# A nanobody against a bacterial DUF4274 domain-containing protein

Target sequence: MSVGYILVNATLREQIAFRHLPASTKREIAGHPAAAAVVAWYLLEHPGDAIAFVNDHDDVWPFASGAFGDLSDYADLTDPVVADLIAAGILRDEGMGYVDEDDPTVFVRKLTNIWGSDDTVESGPHGST

Starting nanobody: QVQLVESGGGSVQAGGSLRLSCAASGKTFSLYTMGWFRQAPGKEREGVAALHTKYLIPYYADSVKGRFTVSLDNAKNTVYLQMNSLKPEDTALYYCAAALAAVPNLDKQEYFDYWGQGTQVTVSA

Computed backbone of the complex, before any changes:
Amino acid sequence: MSVGYILVNATLREQIAFRHLPASTKREIAGHPAAAAVVAWYLLEHPGDAIAFVNDHDDVWPFASGAFGDLSDYADLTDPVVADLIAAGILRDEGMGYVDEDDPTVFVRKLTNIWGSDDTVESGPHGST
Amino acid sequence: QVQLVESGGGSVQAGGSLRLSCAASGKTFSLYTMGWFRQAPGKEREGVAALHTKYLIPYYADSVKGRFTVSLDNAKNTVYLQMNSLKPEDTALYYCAAALAAVPNLDKQEYFDYWGQGTQVTVSA
Repeated sequence: MSVGYILVNATLREQIAFRHLPASTKREIAGHPAAAAVVAWYLLEHPGDAIAFVNDHDDVWPFASGAFGDLSDYADLTDPVVADLIAAGILRDEGMGYVDEDDPTVFVRKLTNIWGSDDTVESGPHGST
Repeated sequence: QVQLVESGGGSVQAGGSLRLSCAASGKTFSLYTMGWFRQAPGKEREGVAALHTKYLIPYYADSVKGRFTVSLDNAKNTVYLQMNSLKPEDTALYYCAAALAAVPNLDKQEYFDYWGQGTQVTVSA
């Protein structure tokens, strides 16, 4: 059974819950280019803050104060950070990749990491065969 | 340390307008949320409006929506409360407050770290 994660900033009462991103598990967060970019960008902008990944199944809150019950008071900064990454030219918004047919507020964004995408062109010799 | 100084209070007739200012000084770059609270005689202090200073996301008490506007001048580290269509019920001591972190709603007064001394607003019938 997969475990879902939220990035928590206890210093600022902020969270990255990956709203509208297809990223919840460790593999998805690390492997999804937009999710990974959000985490990296956020951490670089918050040196010295008390930040850790948590999941709602853990019995141990990793910070000196507060508790899991406080997370409803934490602001989800996923969308603002995505907007910053788009403005910085790192992500491109290509619309929605999925929209729940019963609840249009449940959707997944289609985001492409375009930084260095030109470097992914195959550079080796093309074989004659 | 941060200090907050309110100004712009005064007396006005019902239907009038006032603009409150709150100048922040000290280590102001760490202020994340700024807001306005008010306390009428014999009543508990209540939230009026607040603003996330980085993302400029405002939120208001239902009793003031459409009449009051909170805004920020980053260059001056000053938050404003534009108060239009004033009513006698708006008479109160108005406090500026600031927090070092996000504040989810106006009911969370305990999340505000710094408070001003208050400025009086009096609205005559």

The site centres on the target's Leu12, Arg13 and Glu14, together with Asp73, Leu77 and Pro80. The nanobody meets it with Tyr32 in CDR1, Tyr55 in CDR2, and Ala101, Ala102, Pro104, Lys108 and Tyr111 in CDR3, numbered sequentially along the chain.

Nothing here is measured: structures and binding effects are computational predictions. Each mutant is made from the best design so far and compared with it.

## Contacts from CDR3 and CDR2

What is the predicted verdict on Ala101Met: tighter, looser or the same binding?

Much looser. Ala101 rests against the target's Leu12 and Arg13, whereas the mutant has no reliable docked pose. Methionine may be too long for a space that suits a methyl group.

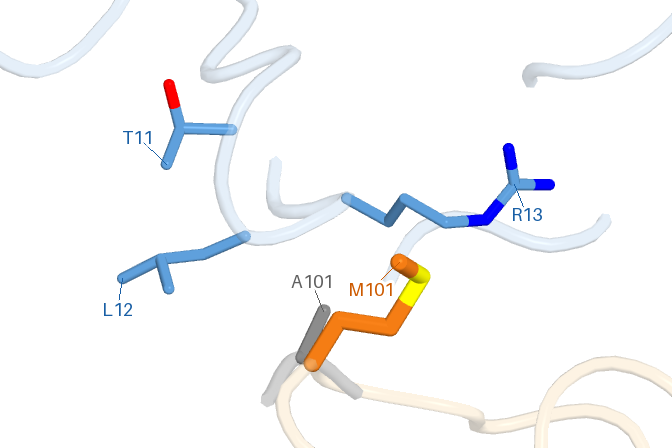
Ala101Met beside the target's Thr11, Leu12 and Arg13, with the old side chain gray, the new one orange and target residues blue. The close-ups each come from a single predicted structure, whose polar contacts are dashed; only those that persist from model to model count as bonds in the text.

Is Tyr111Arg predicted to let the binder engage the target more strongly?

No, far less strongly. Tyr111 lies against the target's Arg13 and Asp73 and hydrogen-bonds to both, with the Arg13 bond involving backbone. No convincing complex forms with arginine, perhaps because it brings positive charge close to Arg13.

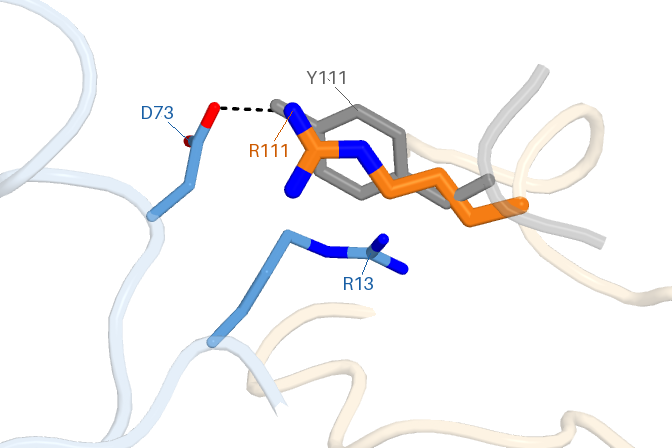
Tyr111Arg with the target's Arg13 and Asp73.

Should Tyr55Val go into an affinity-maturation round?

No; it is predicted to undermine binding severely. Tyr55 covers the target's Leu77 and Pro80, and the mutant cannot be placed with confidence. Valine is hydrophobic but probably too short to replace the ring.

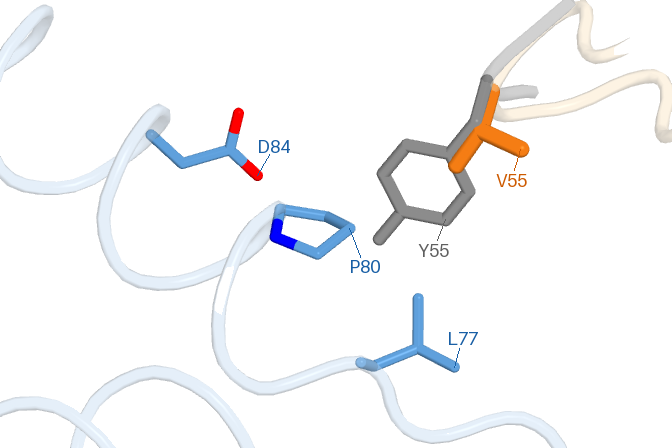
Tyr55Val, overlaid on the earlier pose, with the target's Leu77, Pro80 and Asp84.

## CDR1 and CDR3

After Phe29Asp and Tyr111Arg, does the modelled binder hold the target more or less avidly?

Apparently neither; binding looks unchanged. Position 29 has no lasting target contact either way. Arg111 touches the target's Arg13, like charge beside like, and lacks the tyrosine's bonds.

The binder's Ile57 gains contact with the target's Pro80, and its Pro104 with Tyr74 and Ala75, while Tyr32 lets go of Glu14 and Ala102 loses a bond to Arg13. Since Tyr111Arg alone fares badly, Phe29Asp seems to compensate. The pair is not kept.

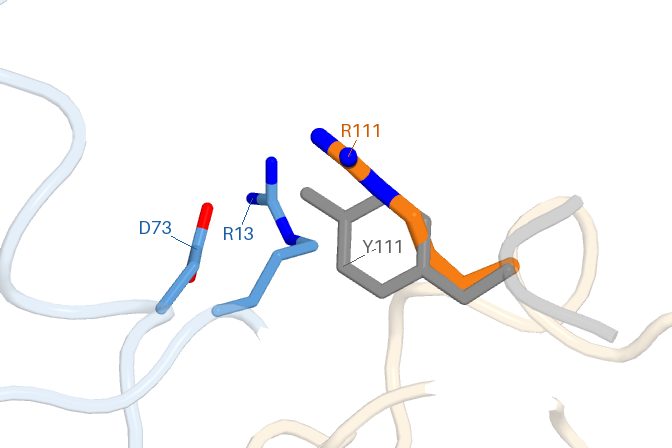
Tyr111Arg in the double mutant, with the target's Arg13 and Asp73.

Are Tyr32Phe and Lys108Tyr expected to increase affinity?

No; a large decrease is expected. Tyr32 touches the target's Leu12 and hydrogen-bonds to Glu14, while Lys108 forms a salt bridge with Asp73. The mutations remove a hydroxyl and a charge together, and no dependable pose remains. This mutant cannot separate their effects.

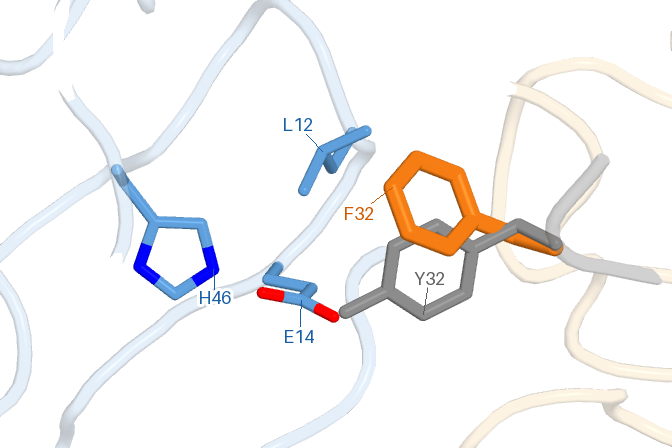
Tyr32Phe, superposed on the earlier pose, with the target's Leu12, Glu14 and His46.

What is the computed effect of Tyr32Phe alone on binding?

Strongly negative. Phenylalanine keeps the ring that meets the target's Leu12, yet docking becomes uncertain. The missing hydroxyl suggests that this position benefits from a polar group facing Glu14.

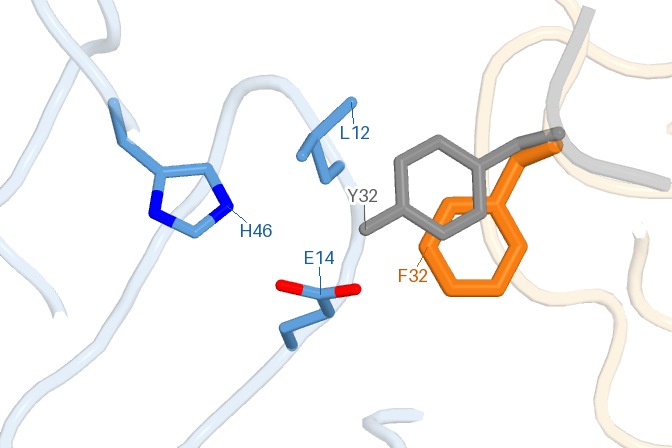
Tyr32Phe alone, overlaid on the earlier pose, with the target's Leu12, Glu14 and His46.

## Around the target's Leu12 and Arg13

With Leu100Arg and Ala102Leu, is predicted binding tighter, looser or the same?

Far looser, with no trustworthy pose. Leu100 only grazes the target's Leu12, but Ala102 bonds to it backbone to backbone and also bonds to Arg13. A larger residue might disrupt that close approach, though the new arginine could equally be responsible.

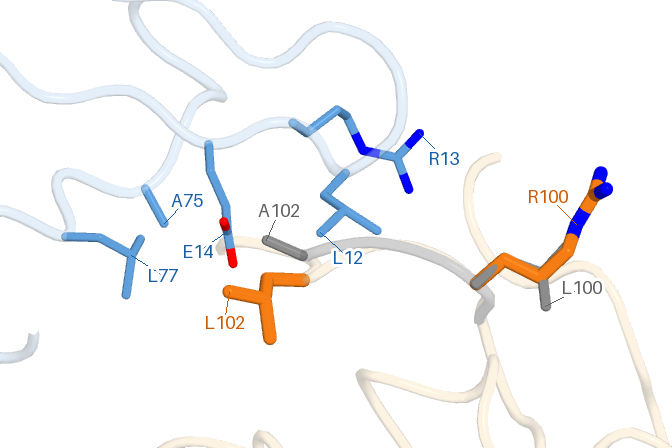
Leu100Arg and Ala102Leu, laid over the earlier pose, with the target's Leu12, Arg13 and Glu14.

Will Tyr32Glu strengthen the modelled grip on the target?

No, it weakens it greatly, and the binder finds no clear position. Glutamate gives up the ring against the target's Leu12 and probably repels Glu14, to which the tyrosine hydrogen-bonds. Polarity alone does not seem enough here.

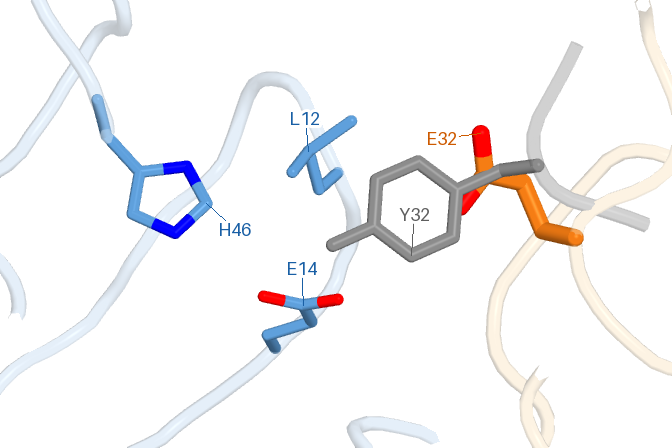
Tyr32Glu with the target's Leu12, Glu14 and His46.

Do Ala101Gln and Ala102Glu belong in a maturation round?

No; predicted binding falls sharply. Both alanines sit close against the target's Leu12 or Arg13, and the mutant yields no credible complex. Glutamate could in principle pair with Arg13, but two longer side chains probably crowd this stretch. Neither mutation can be blamed individually.

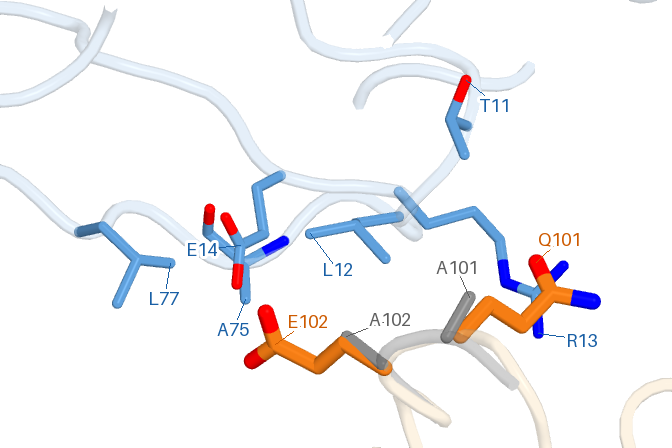
Ala101Gln and Ala102Glu, overlaid on the earlier pose, with the target's Thr11, Leu12, Arg13 and Glu14.

## The aromatic positions

After Tyr55Met and Tyr111Val, is the binder predicted to bind more or less avidly?

Much less avidly. The mutations remove one ring from the target's Leu77 and Pro80 and another from Arg13 and Asp73, leaving no settled pose. Neither replacement offers a flat face or a hydroxyl, and either loss could matter.

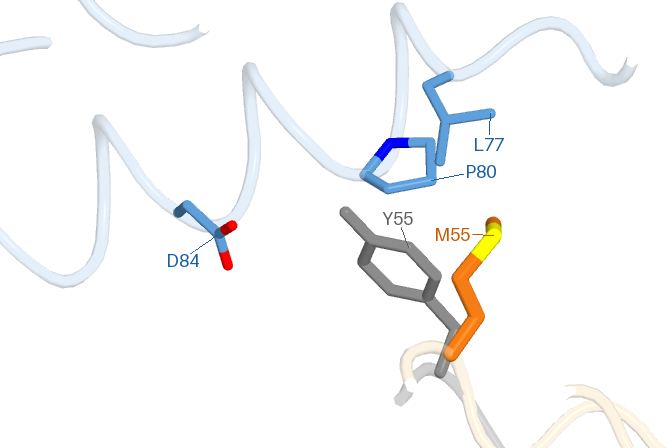
Tyr55Met, superposed on the earlier pose, with the target's Leu77, Pro80 and Asp84.

Is higher affinity expected from Tyr32Phe with Val103Met?

No; a steep drop is expected, again without reliable docking. Val103 only brushes the target's Arg13. Tyr32Phe, which removes the hydroxyl facing Glu14, does this much harm alone, so all we learn about methionine is that it provides no rescue.

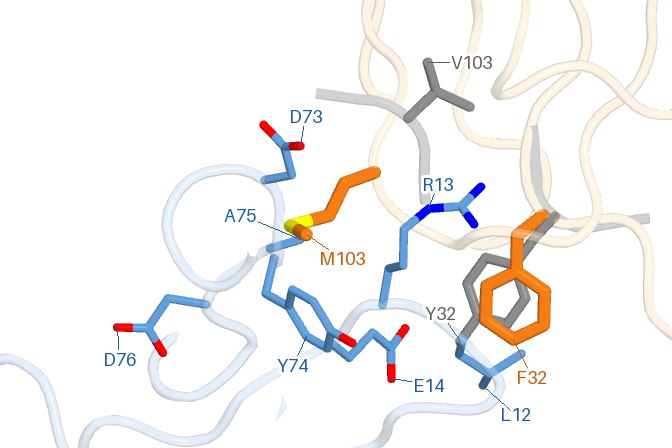
Tyr32Phe and Val103Met, laid over the earlier pose, with the target's Leu12, Arg13, Glu14 and Asp73.

What is the predicted effect of Phe29Asp by itself?

Positive, and this becomes the best design so far. Neither side chain at position 29 makes steady contact with the target, so the effect is probably indirect, perhaps through the shape of CDR1.

The binder's Tyr55 gains a hydrogen bond to the target's Asp84, and Pro104 now meets Tyr74 and Ala75. Tyr32 loses its contact with Glu14, so that bond is dispensable in this setting.

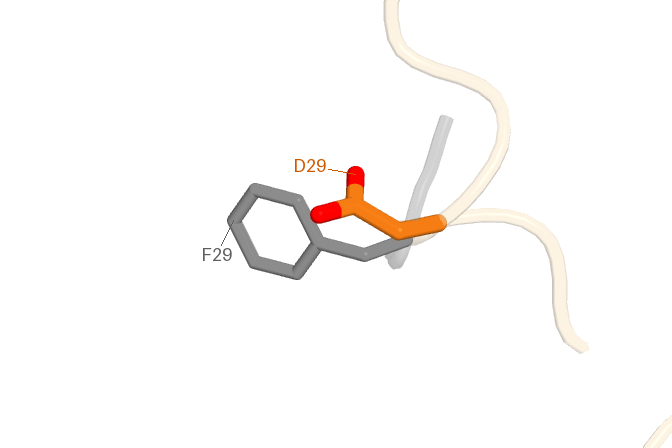
Phe29Asp, with no target residue near enough to be drawn.

What is the computed verdict on Tyr55Phe, now that Asp29 is in place?

Much looser binding, with no dependable pose. Phenylalanine could still cover the target's Leu77 and Pro80, but it has no hydroxyl to offer Asp84. A ring alone appears insufficient.

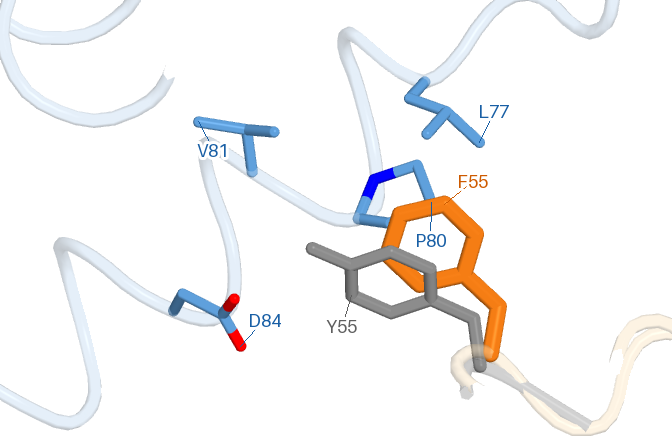
Tyr55Phe, overlaid on the earlier pose, with the target's Leu77, Pro80, Val81 and Asp84.

Is Tyr55Thr predicted to make the binder engage more strongly?

No, far less strongly, and its placement is uncertain. Threonine has a hydroxyl but is probably too short to span the target's Leu77 and Pro80 and reach Asp84. The substitutions here together suggest that both ring and hydroxyl count.

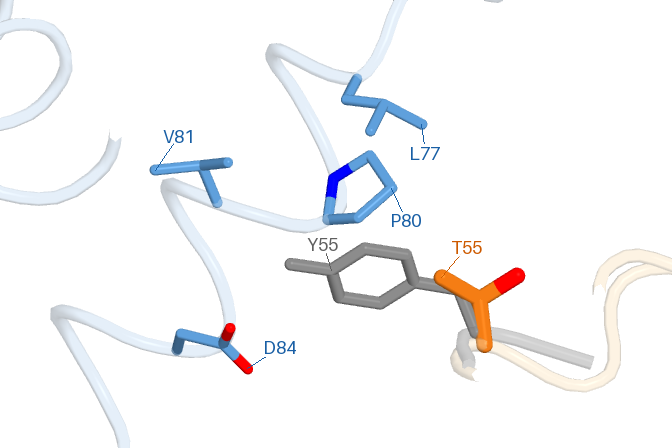
Tyr55Thr, superposed on the earlier pose, with the target's Leu77, Pro80, Val81 and Asp84.

## The charged patches

Should Glu110Gly and Tyr111Arg go forward into maturation?

No; they are predicted to damage binding badly. Position 110 has no persistent target contact before or after. Arg111 forms a salt bridge with the target's Asp73, but it gives up the tyrosine's packing and sits near the positive Arg13. The bridge seems poor compensation, although glycine's share is unknown.

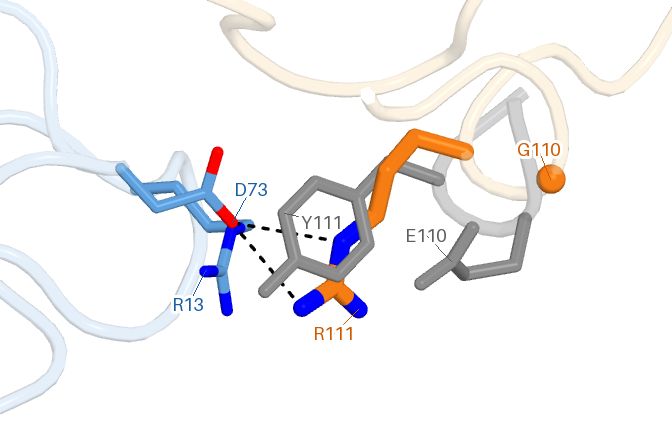
Tyr111Arg and Glu110Gly with the target's Arg13 and Asp73.

After Tyr32Arg and Glu110Gly, is modelled binding more or less avid?

Far more avid, and both mutations join Asp29 in the best design so far. Tyr32 at this stage touches only the target's Leu12. Arginine keeps that contact and adds a salt bridge to Glu14, while Gly110 still makes no steady contact. The bridge is a plausible explanation, but neither mutation is tested alone.

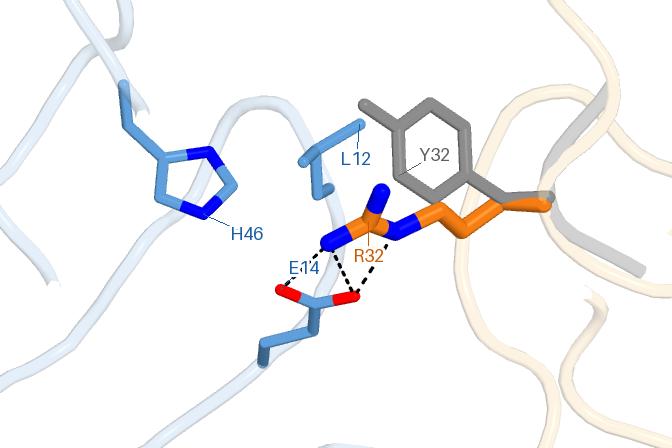
Tyr32Arg with the target's Leu12, Glu14 and His46.

Are Ala101Gly and Tyr111Leu expected to raise affinity?

No; a decrease is expected, and they are not kept. Gly101 only skims the target's Leu12 and Arg13, where alanine sits firmly. Leu111 still lies against Arg13 and Asp73 but loses the hydrogen bond to Asp73.

The binder's Lys108 also loses packing against Asp73. New contacts from Tyr55 to the target's Asp84 and from Ala102 to Glu14 apparently do not offset these losses.

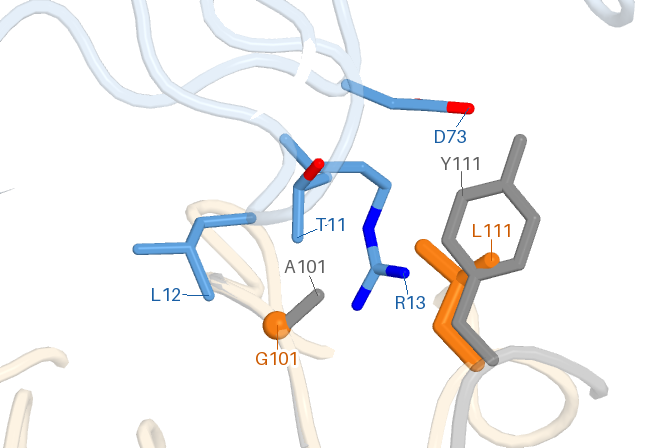
Ala101Gly and Tyr111Leu with the target's Thr11, Leu12, Arg13 and Asp73.

## The whole interface

The best design overall carries Phe29Asp, Tyr32Arg and Glu110Gly. It has a confidently modelled interface and is predicted to bind far better than the starting nanobody.

Final sequence: QVQLVESGGGSVQAGGSLRLSCAASGKTDSLRTMGWFRQAPGKEREGVAALHTKYLIPYYADSVKGRFTVSLDNAKNTVYLQMNSLKPEDTALYYCAAALAAVPNLDKQGYFDYWGQGTQVTVSA

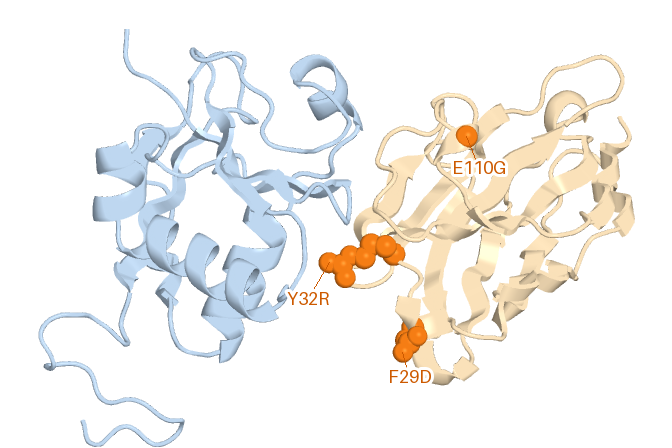
The final complex, with the target pale blue, the binder pale orange and the mutated side chains as orange spheres.

The predictions favor tyrosine at binder position 55, covering the target's Leu77 and Pro80 and bonding to Asp84, and at 111, lying against Arg13 and bonding to Asp73. They favor alanines at 101 and 102, where the binder's backbone pairs with the target's Leu12. At 32 they favor arginine, which touches Leu12 and complements Glu14, at least alongside Gly110. Away from the contact surface, they prefer aspartate at 29.

Supporting contacts in the final model join the binder's His52 to Glu14, Lys54 to Glu45, Ile57 to Pro80, Lys108 to Asp73, and Pro104 to Asp73, Tyr74 and Ala75.

The predictions argue against bulk at 101 and 102, phenylalanine or glutamate at 32, replacing either Tyr55 or Tyr111, and placing positive charge beside the target's Arg13.